User: A glutamate flanked by two arginines sits on a helix of my target, the UPF0102 protein SAMN06265361_102114 from Thermoactinomycetaceae. What does this site ask of a nanobody?

Target: MNRDRRQTVGRIGEEAAARLLMKKGYRILDRNWRSKLGEIDIVASQGELLVIVEVRTTTGNHFGAGMESVDYRKQQKVRRLATQYAQMHHRLGCPQRIDVMSVLLSRDLTPVRIDHIEGAF

Starting nanobody: QWQLVESGGGLVQAGGSLRLSCTASGFILSRMINGWYRQTAGNEREWVAFILTSGSTLYADSVKGRFTISRDNAKNTVYLQMNSLKPEDTAVYYCATHDSPMGVINSYWGQGTPVTVSS

A model of the two together, with the target as the first chain:
């Protein structure tokens, strides 16, 4: 039962994150980019900088908990995906940054807050 | 100055249909997350449906298959088509839209349109 709600929550959070990036002047290159290694939530650029974005979305009244660090195994997966993306798009020589965007939703799924953590890992 | 103007509520018998409308001025709905919520007296507001900037739609489990959210970008209007209505759908329905400028979410709400489903 809660699996569908978690997917819905994630889709709302990713949409809100992408919108904030565009308002900040980033160019969205890809969303939900998939390979055999996994998925990147958002790929963006800021000039020549390639930005790989991991979106974390939580619900409730406790936003501080949503600021928890991404665990080591997930960090390594995202790093591998970022390299793979850069290889496939001929950008290995370009500067690269991995960001985390934490999105808080209220219980009624209203977006409440987004924190954008540049260079999170 | 912005406005969200809701319409289409009313009294309907169980099994019936209603279409709610929400017309915006002062911002462009297709650039925001748009949704419908509902609230009964004494209870917390409940999410019903979203339409995302991409046009993708999301529904609460309680309304899936019966309600359809849509957006007419030319009219800057979001709709909620409500079919196979049940007495449990009785509520005040609110149109809402959400924008995320500079890391702060701004949410905009209509005044609500009451829907009563009689058995």
């Amino acid at each position: 039962m809660n699996r569908d709600r978690r997917q819905t929550v994630g889709r709302i959070g990713e949409e809100a994150a992408a919108r904030l990036l565009m308002k900040k002047g980033y160019r969205i290159l890809d969303r939900n980019w998939r390979s055999k290694l996994g998925e990147i939530d958002i790929v963006a650029s800021q000039g020549e900088l390639l930005v790989i974005v991991e979106v974390r979305t939580t619900t409730g009244n406790h936003f501080g908990a949503g600021m928890e660090s991404v665990d080591y195994r997930k960090q390594q997966k995202v790093r591998r995906l970022a390299t793979q993306y850069a290889q496939m798009h001929h950008r290995l020589g370009c500067p690269q940054r991995i960001d985390v965007m934490s999105v808080l939703l209220s219980r009624d799924l209203t977006p409440v807050r987004i924190d954008h953590i540049e260079g999170a890992f | 100055q912005w406005q969200l103007v809701e319409s289409g509520g009313g009294l309907v018998q169980a099994g019936g249909s209603l279409r709610l409308s929400c017309t915006a001025s002062g911002f462009i709905l297709s650039r925001m997350i748009n949704g419908w919520y509902r609230q009964t007296a004494g209870n917390e507001r409940e999410w019903v449906a979203f339409i995302l900037t991409s046009g993708s739609t999301l529904y609460a489990d309680s309304v899936k298959g019966r309600f359809t959210i849509s957006r007419d970008n030319a009219k800057n209007t979001v709709y909620l088509q409500m079919n196979s209505l049940k007495p449990e759908d009785t509520a005040v329905y609110y149109c809402a839209t959400h924008d995320s400028p500079m890391g702060v979410i701004n949410s905009y709400w209509g005044q609500g349109t009451p829907v009563t489903v009689s058995s």

Reply: That is the target's Glu15, between Arg11 and Arg19. The nanobody spans this helix and the target's loop and strand from Arg107 to Ile114. Every structure and binding change here is a computational prediction rather than an observation. Numbering is sequential along each chain, with no antibody scheme, and the parent sequence means the best design so far.

User: The binder's His98, in CDR3, rests against target Thr110 and Pro111. Should H98F be considered a predicted gain-of-binding variant?

Reply: No, the predicted effect is neutral. Phenylalanine touches the same residues, so one flat ring apparently substitutes for another. The parent sequence keeps histidine.

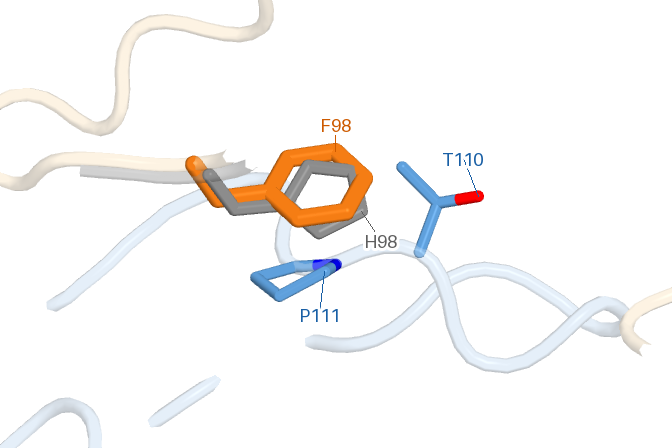
H98F beside target Thr110 and Pro111, with the old side chain gray, the new one orange and target residues blue. These views use one predicted model apiece and draw its polar contacts as dashes; the text goes by what most predictions agree on, which may be fewer bonds.

User: In CDR2, Phe50 lies against target Ile12 and Leu109. With only F50L changed, how would modelled affinity compare?

Reply: It is predicted to be far lower than the parent's, and no reliable bound arrangement emerges. The ring probably fills a hydrophobic gap between the target's helix and loop that leucine cannot span.

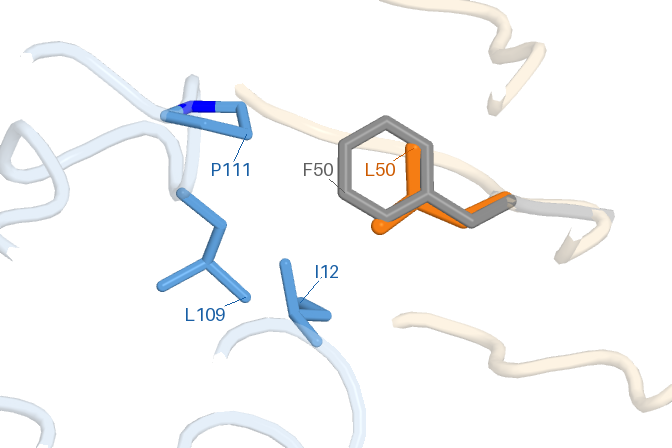
F50L laid onto the parent's pose, with target Ile12, Leu109 and Pro111.

User: Asp99 in CDR3 forms salt bridges with target Arg19 and Lys23. Claim: D99L is a better predicted binder. Agree or disagree?

Reply: Disagree; it is predicted to bind worse. Its placement is uncertain, but leucine cannot pair with those positive charges, which likely explains the loss.

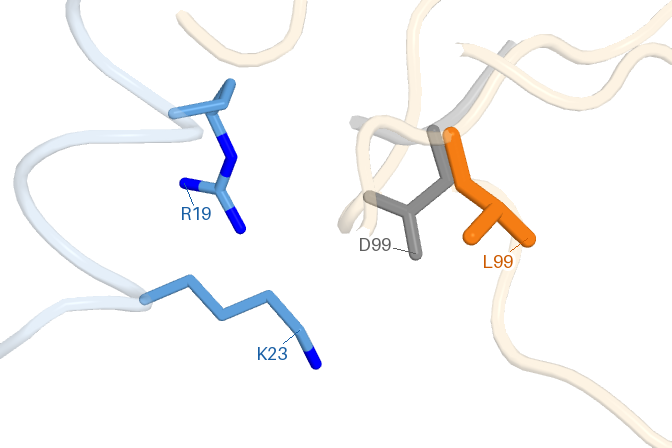
D99L with target Arg19 and Lys23.

User: Back at the binder's His98, against target Thr110 and Pro111, is H98Y an upgrade?

Reply: No, it is a predicted downgrade, without a dependable structure. Since phenylalanine is tolerated, the added hydroxyl may crowd the interface or be buried without a partner.

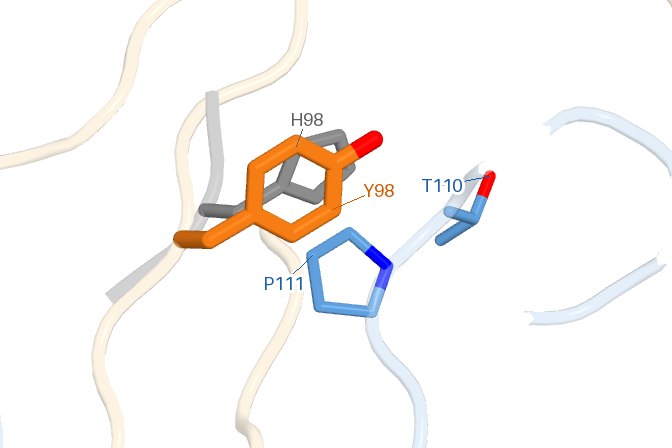
H98Y with target Thr110 and Pro111.

User: Leu52 in CDR2 leans on target Glu15. Would L52D be worth keeping?

Reply: No, predicted binding declines sharply, and the variant finds no clear position. Aspartate removes nonpolar surface and puts a negative charge beside the glutamate, so repulsion is a plausible contributor.

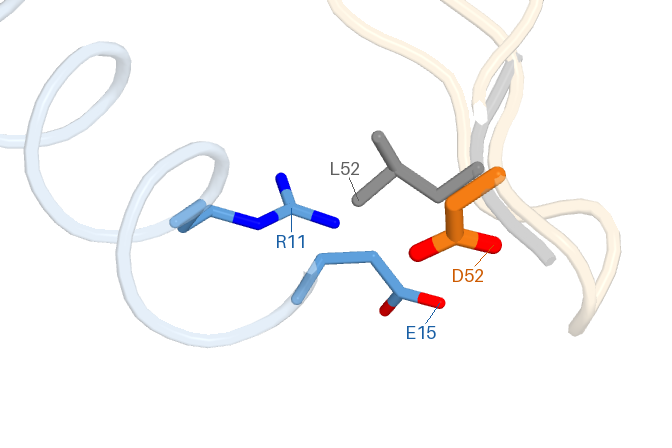
L52D superimposed on the parent's pose, with target Arg11 and Glu15.

User: Ile105 in CDR3 lies along target Pro111, Val112, Arg113 and Ile114. Does I105N count as a gain?

Reply: No, it loses a great deal of predicted binding. Its contacts cannot be assigned with confidence, but a polar amide probably suits this largely nonpolar stretch much less than a branched hydrocarbon does.

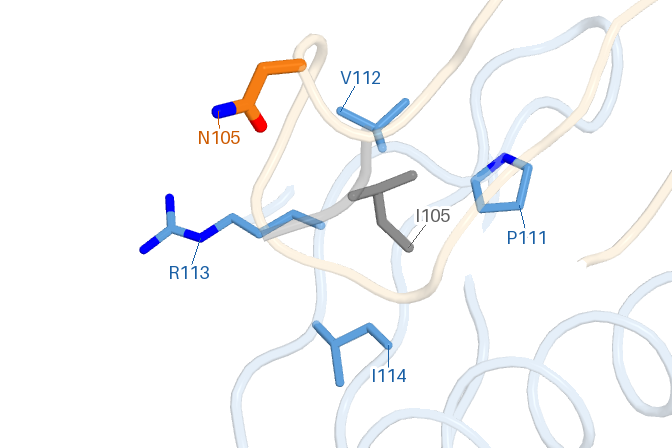
I105N laid onto the parent's pose, with target Pro111 through Ile114.

User: Leu58 in CDR2 touches target Thr8, Arg11 and Ile12. Imagine a variant differing only by L58N. How does it compare?

Reply: Its computed affinity is much lower, and the complex is poorly defined. Leucine likely covers the nonpolar parts of these helix residues, which the shorter, polar asparagine would do badly.

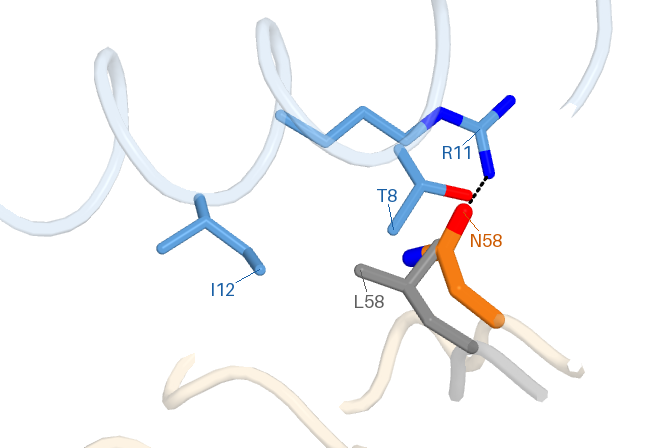
L58N with target Thr8, Arg11 and Ile12.

User: Met32 in CDR1 has no consistent contact with the target. Suppose I claim M32A beats the parent sequence. Do you agree?

Reply: I disagree; predicted binding is about equal. Alanine makes no lasting contact either, so this side chain seems to matter little to the interface. Methionine stays.

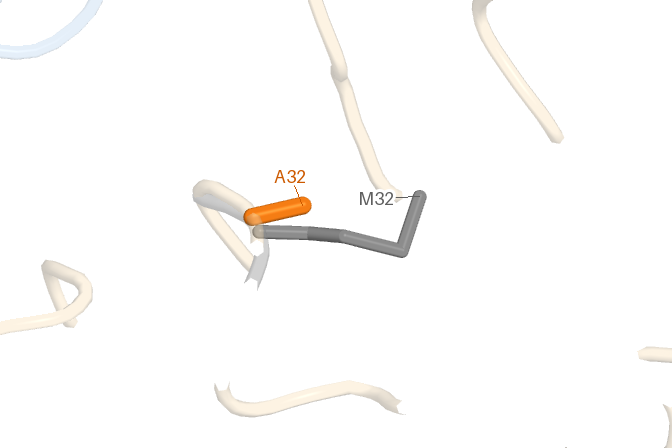
M32A, with no target residue close enough to be drawn.

User: Ser100 in CDR3 hydrogen-bonds to the backbone of target Ala16. Is S100E an upgrade?

Reply: No, it is a sideways move in the predictions and is not kept. Glutamate reaches target Ala16, Arg19, Leu20 and Ile114 and hydrogen-bonds to the Leu20 backbone, while the binder's Thr53 stops packing against target Glu15. The cost of partly burying a charge may cancel the added contact.

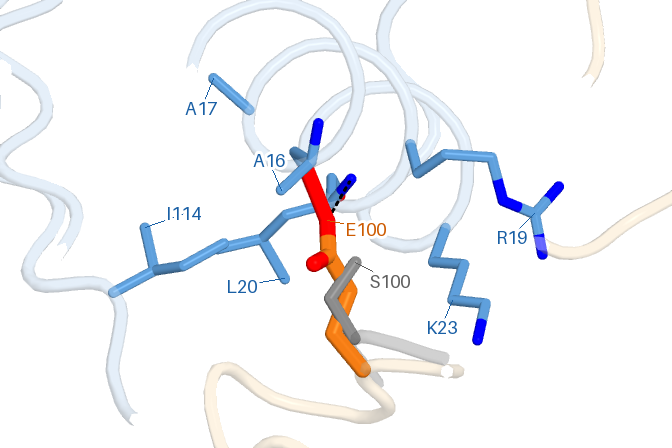
S100E with target Ala16, Arg19, Leu20, Lys23 and Ile114.

User: S100K replaces that same serine and its bond to target Ala16. Would it be worth adopting?

Reply: No, computed binding falls steeply, with no trustworthy placement. Because glutamate is tolerated, charge is a likely cause: lysine would sit near the target's positive Arg19 and Lys23.

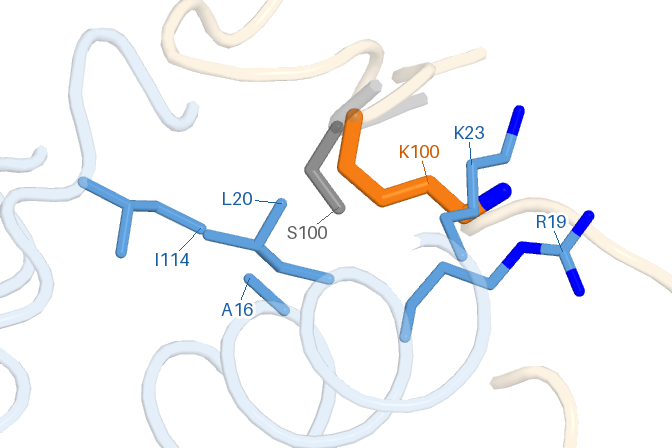
S100K overlaid on the parent's pose, with target Ala16, Arg19, Leu20, Lys23 and Ile114.

User: Ser54 in CDR2 only grazes target Glu15. Should S54A be considered a gain?

Reply: No, it is predicted to lose binding, and its bound geometry is unclear. So light a contact hardly explains this, though the hydroxyl may help organize the loop around the glutamate.

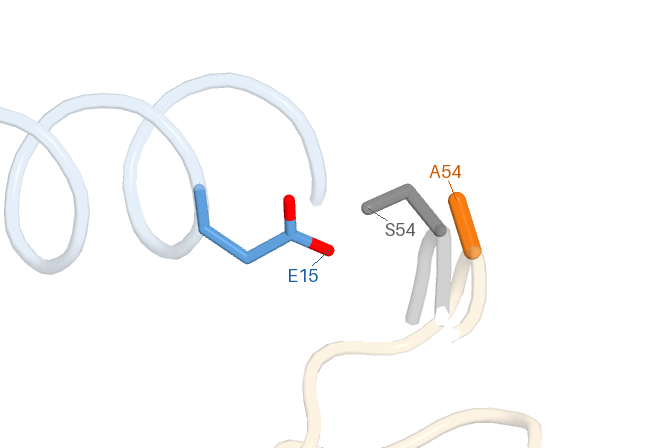
S54A with target Glu15.

User: Take the binder's Ser100 again, bonded to the backbone of target Ala16. How would a variant carrying only S100I compare?

Reply: It has higher predicted affinity and becomes the parent sequence. Isoleucine settles against target Ala16 and Leu20, although the binder's Thr53 loses its packing with target Glu15. This patch seems to reward hydrophobic contact that brings no charge with it.

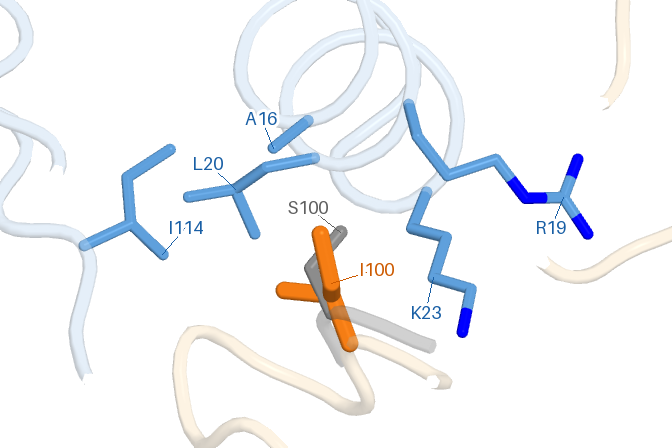
S100I with target Ala16, Arg19, Leu20, Lys23 and Ile114.

User: The binder's Leu58 meets target Thr8, Arg11 and Ile12. Claim: L58M improves on the new parent. Agree or disagree?

Reply: Disagree; it is expected to bind worse, and its contacts are uncertain. Methionine is hydrophobic too, so this result and the asparagine one suggest that both leucine's branched shape and its nonpolar character matter.

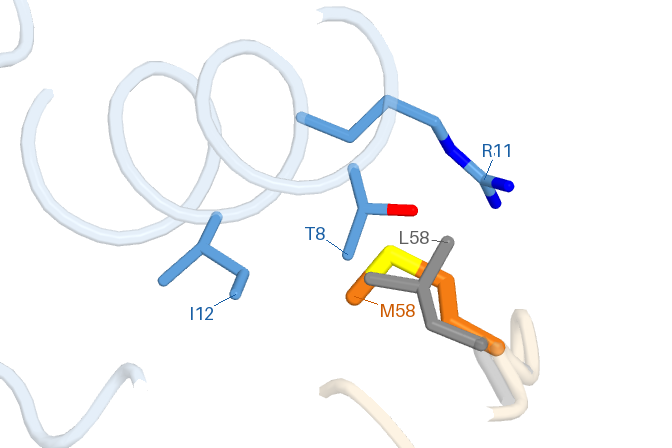
L58M with target Thr8, Arg11 and Ile12.

User: Met102 in CDR3 just brushes target Leu20. Is M102I an upgrade?

Reply: Yes, it is a large predicted upgrade and joins S100I in the parent sequence. Isoleucine lies against target Lys23 and Lys24. Lysines have long hydrocarbon stems beneath their charged tips, and a compact, less flexible side chain may sit on them more steadily.

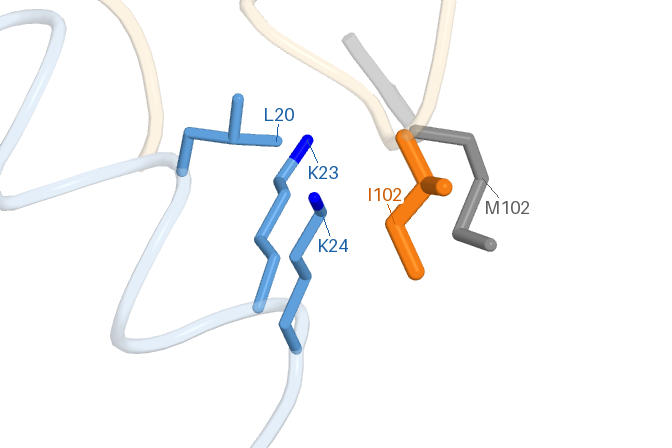
M102I with target Leu20, Lys23 and Lys24.

User: Arg31 in CDR1 hydrogen-bonds through its backbone to target Arg19. Would R31E be worth keeping?

Reply: Yes, predicted binding improves, and the mutation is carried forward. The backbone bond persists, so direct contacts do not explain the gain. Replacing a positive charge with a negative one near target Arg19 plausibly helps at longer range.

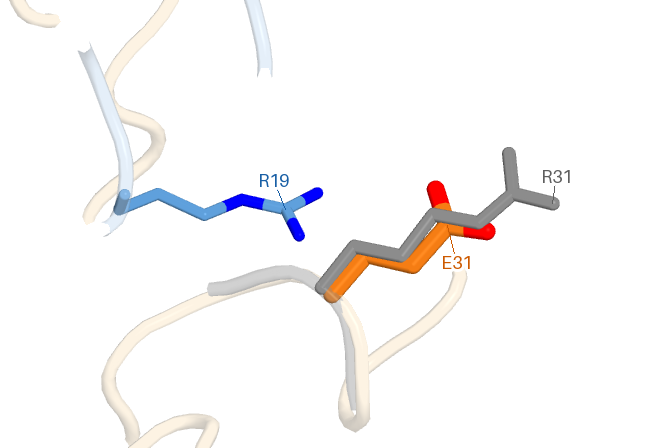
R31E with target Arg19.

User: The binder's Leu52 still rests on target Glu15. Should L52T be considered a gain?

Reply: No, the predicted loss of binding is large, so leucine stays. Threonine still touches the glutamate, but the binder's Thr53 and Ser54 lose their hydrogen bonds to it. New contacts do not compensate: binder Thr53 meets target Arg19, and the backbones of binder Ile100 and Gly103 bond to target Lys23 and the Ile114 backbone, respectively. Leucine's bulk, which aspartate also lacks, may hold CDR2 in position around the glutamate.

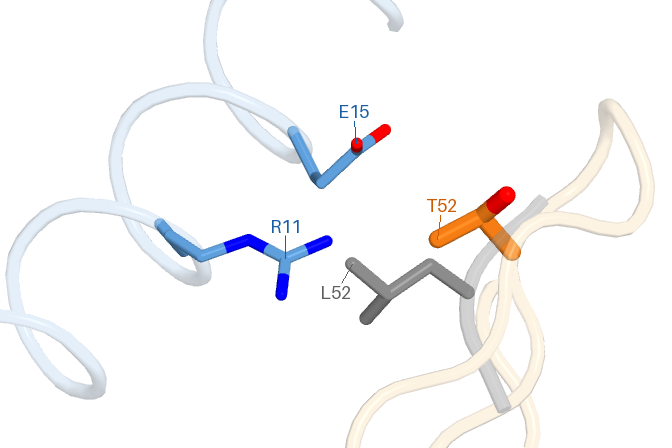
L52T with target Arg11 and Glu15.

User: Imagine changing only the binder's His98, against target Thr110 and Pro111, with H98Q. How would it compare?

Reply: Modelled affinity is far lower than the parent's. Glutamine keeps target Pro111 but loses Thr110. The binder's Ile102 trades target Lys23 for Leu20, and the same Ile100 and Gly103 backbone bonds appear as with L52T. Taken with phenylalanine and tyrosine, this suggests the position needs a flat ring of limited size.

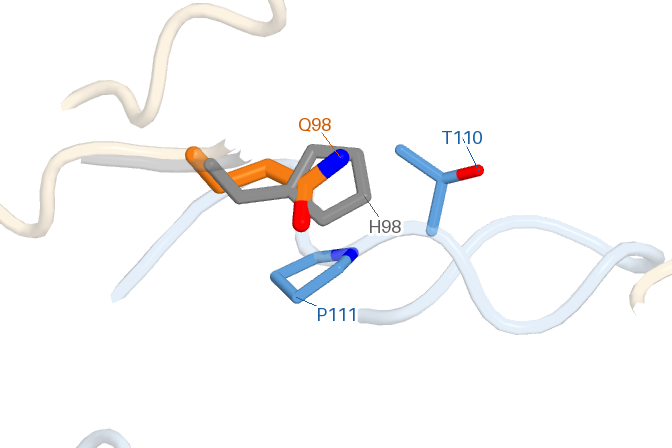
H98Q with target Thr110 and Pro111.

User: Which variant ranks highest overall?

Reply: R31E+S100I+M102I, which has a confidently modelled interface and is predicted to bind far better than the starting nanobody.

Its sequence: QWQLVESGGGLVQAGGSLRLSCTASGFILSEMINGWYRQTAGNEREWVAFILTSGSTLYADSVKGRFTISRDNAKNTVYLQMNSLKPEDTAVYYCATHDIPIGVINSYWGQGTPVTVSS

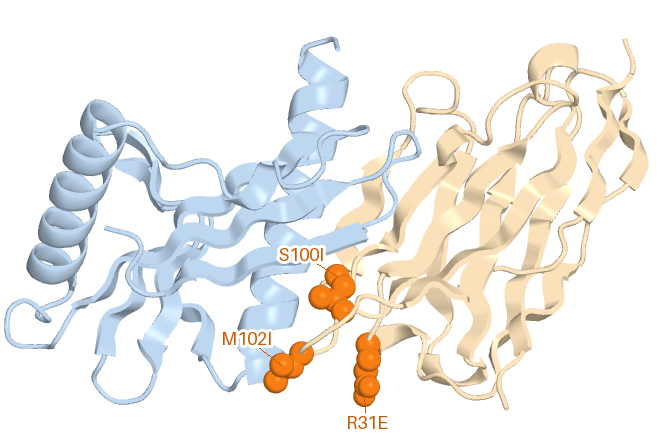
The whole final complex, with the target pale blue, the binder pale orange and the side chains of R31E+S100I+M102I as orange spheres.

User: So what does this target want from a binder?

Reply: The predictions favor well-fitted hydrophobic side chains. In CDR3, that means Ile100 and Ile102 on the target's helix, Ile105 along its strand, and histidine or phenylalanine at position 98. In CDR2, it means aromatic Phe50 and leucines at 52 and 58, with Thr53 and Ser54 hydrogen-bonding to target Glu15.

They also favor acidic binder residues, Glu31 and Asp99, near the target's Arg19 and Lys23. The framework's Tyr37, Glu44, Arg45 and Trp47 contact the target's loop, though no variant tests them.

The changes to avoid, by these predictions, are a positive charge at binder position 100, removing the acid at 99 or the hydroxyl at 54, and small polar residues at 52, 58 or 105. Even conservative-looking swaps, such as leucine at 50, methionine at 58, or tyrosine or glutamine at 98, cost predicted binding.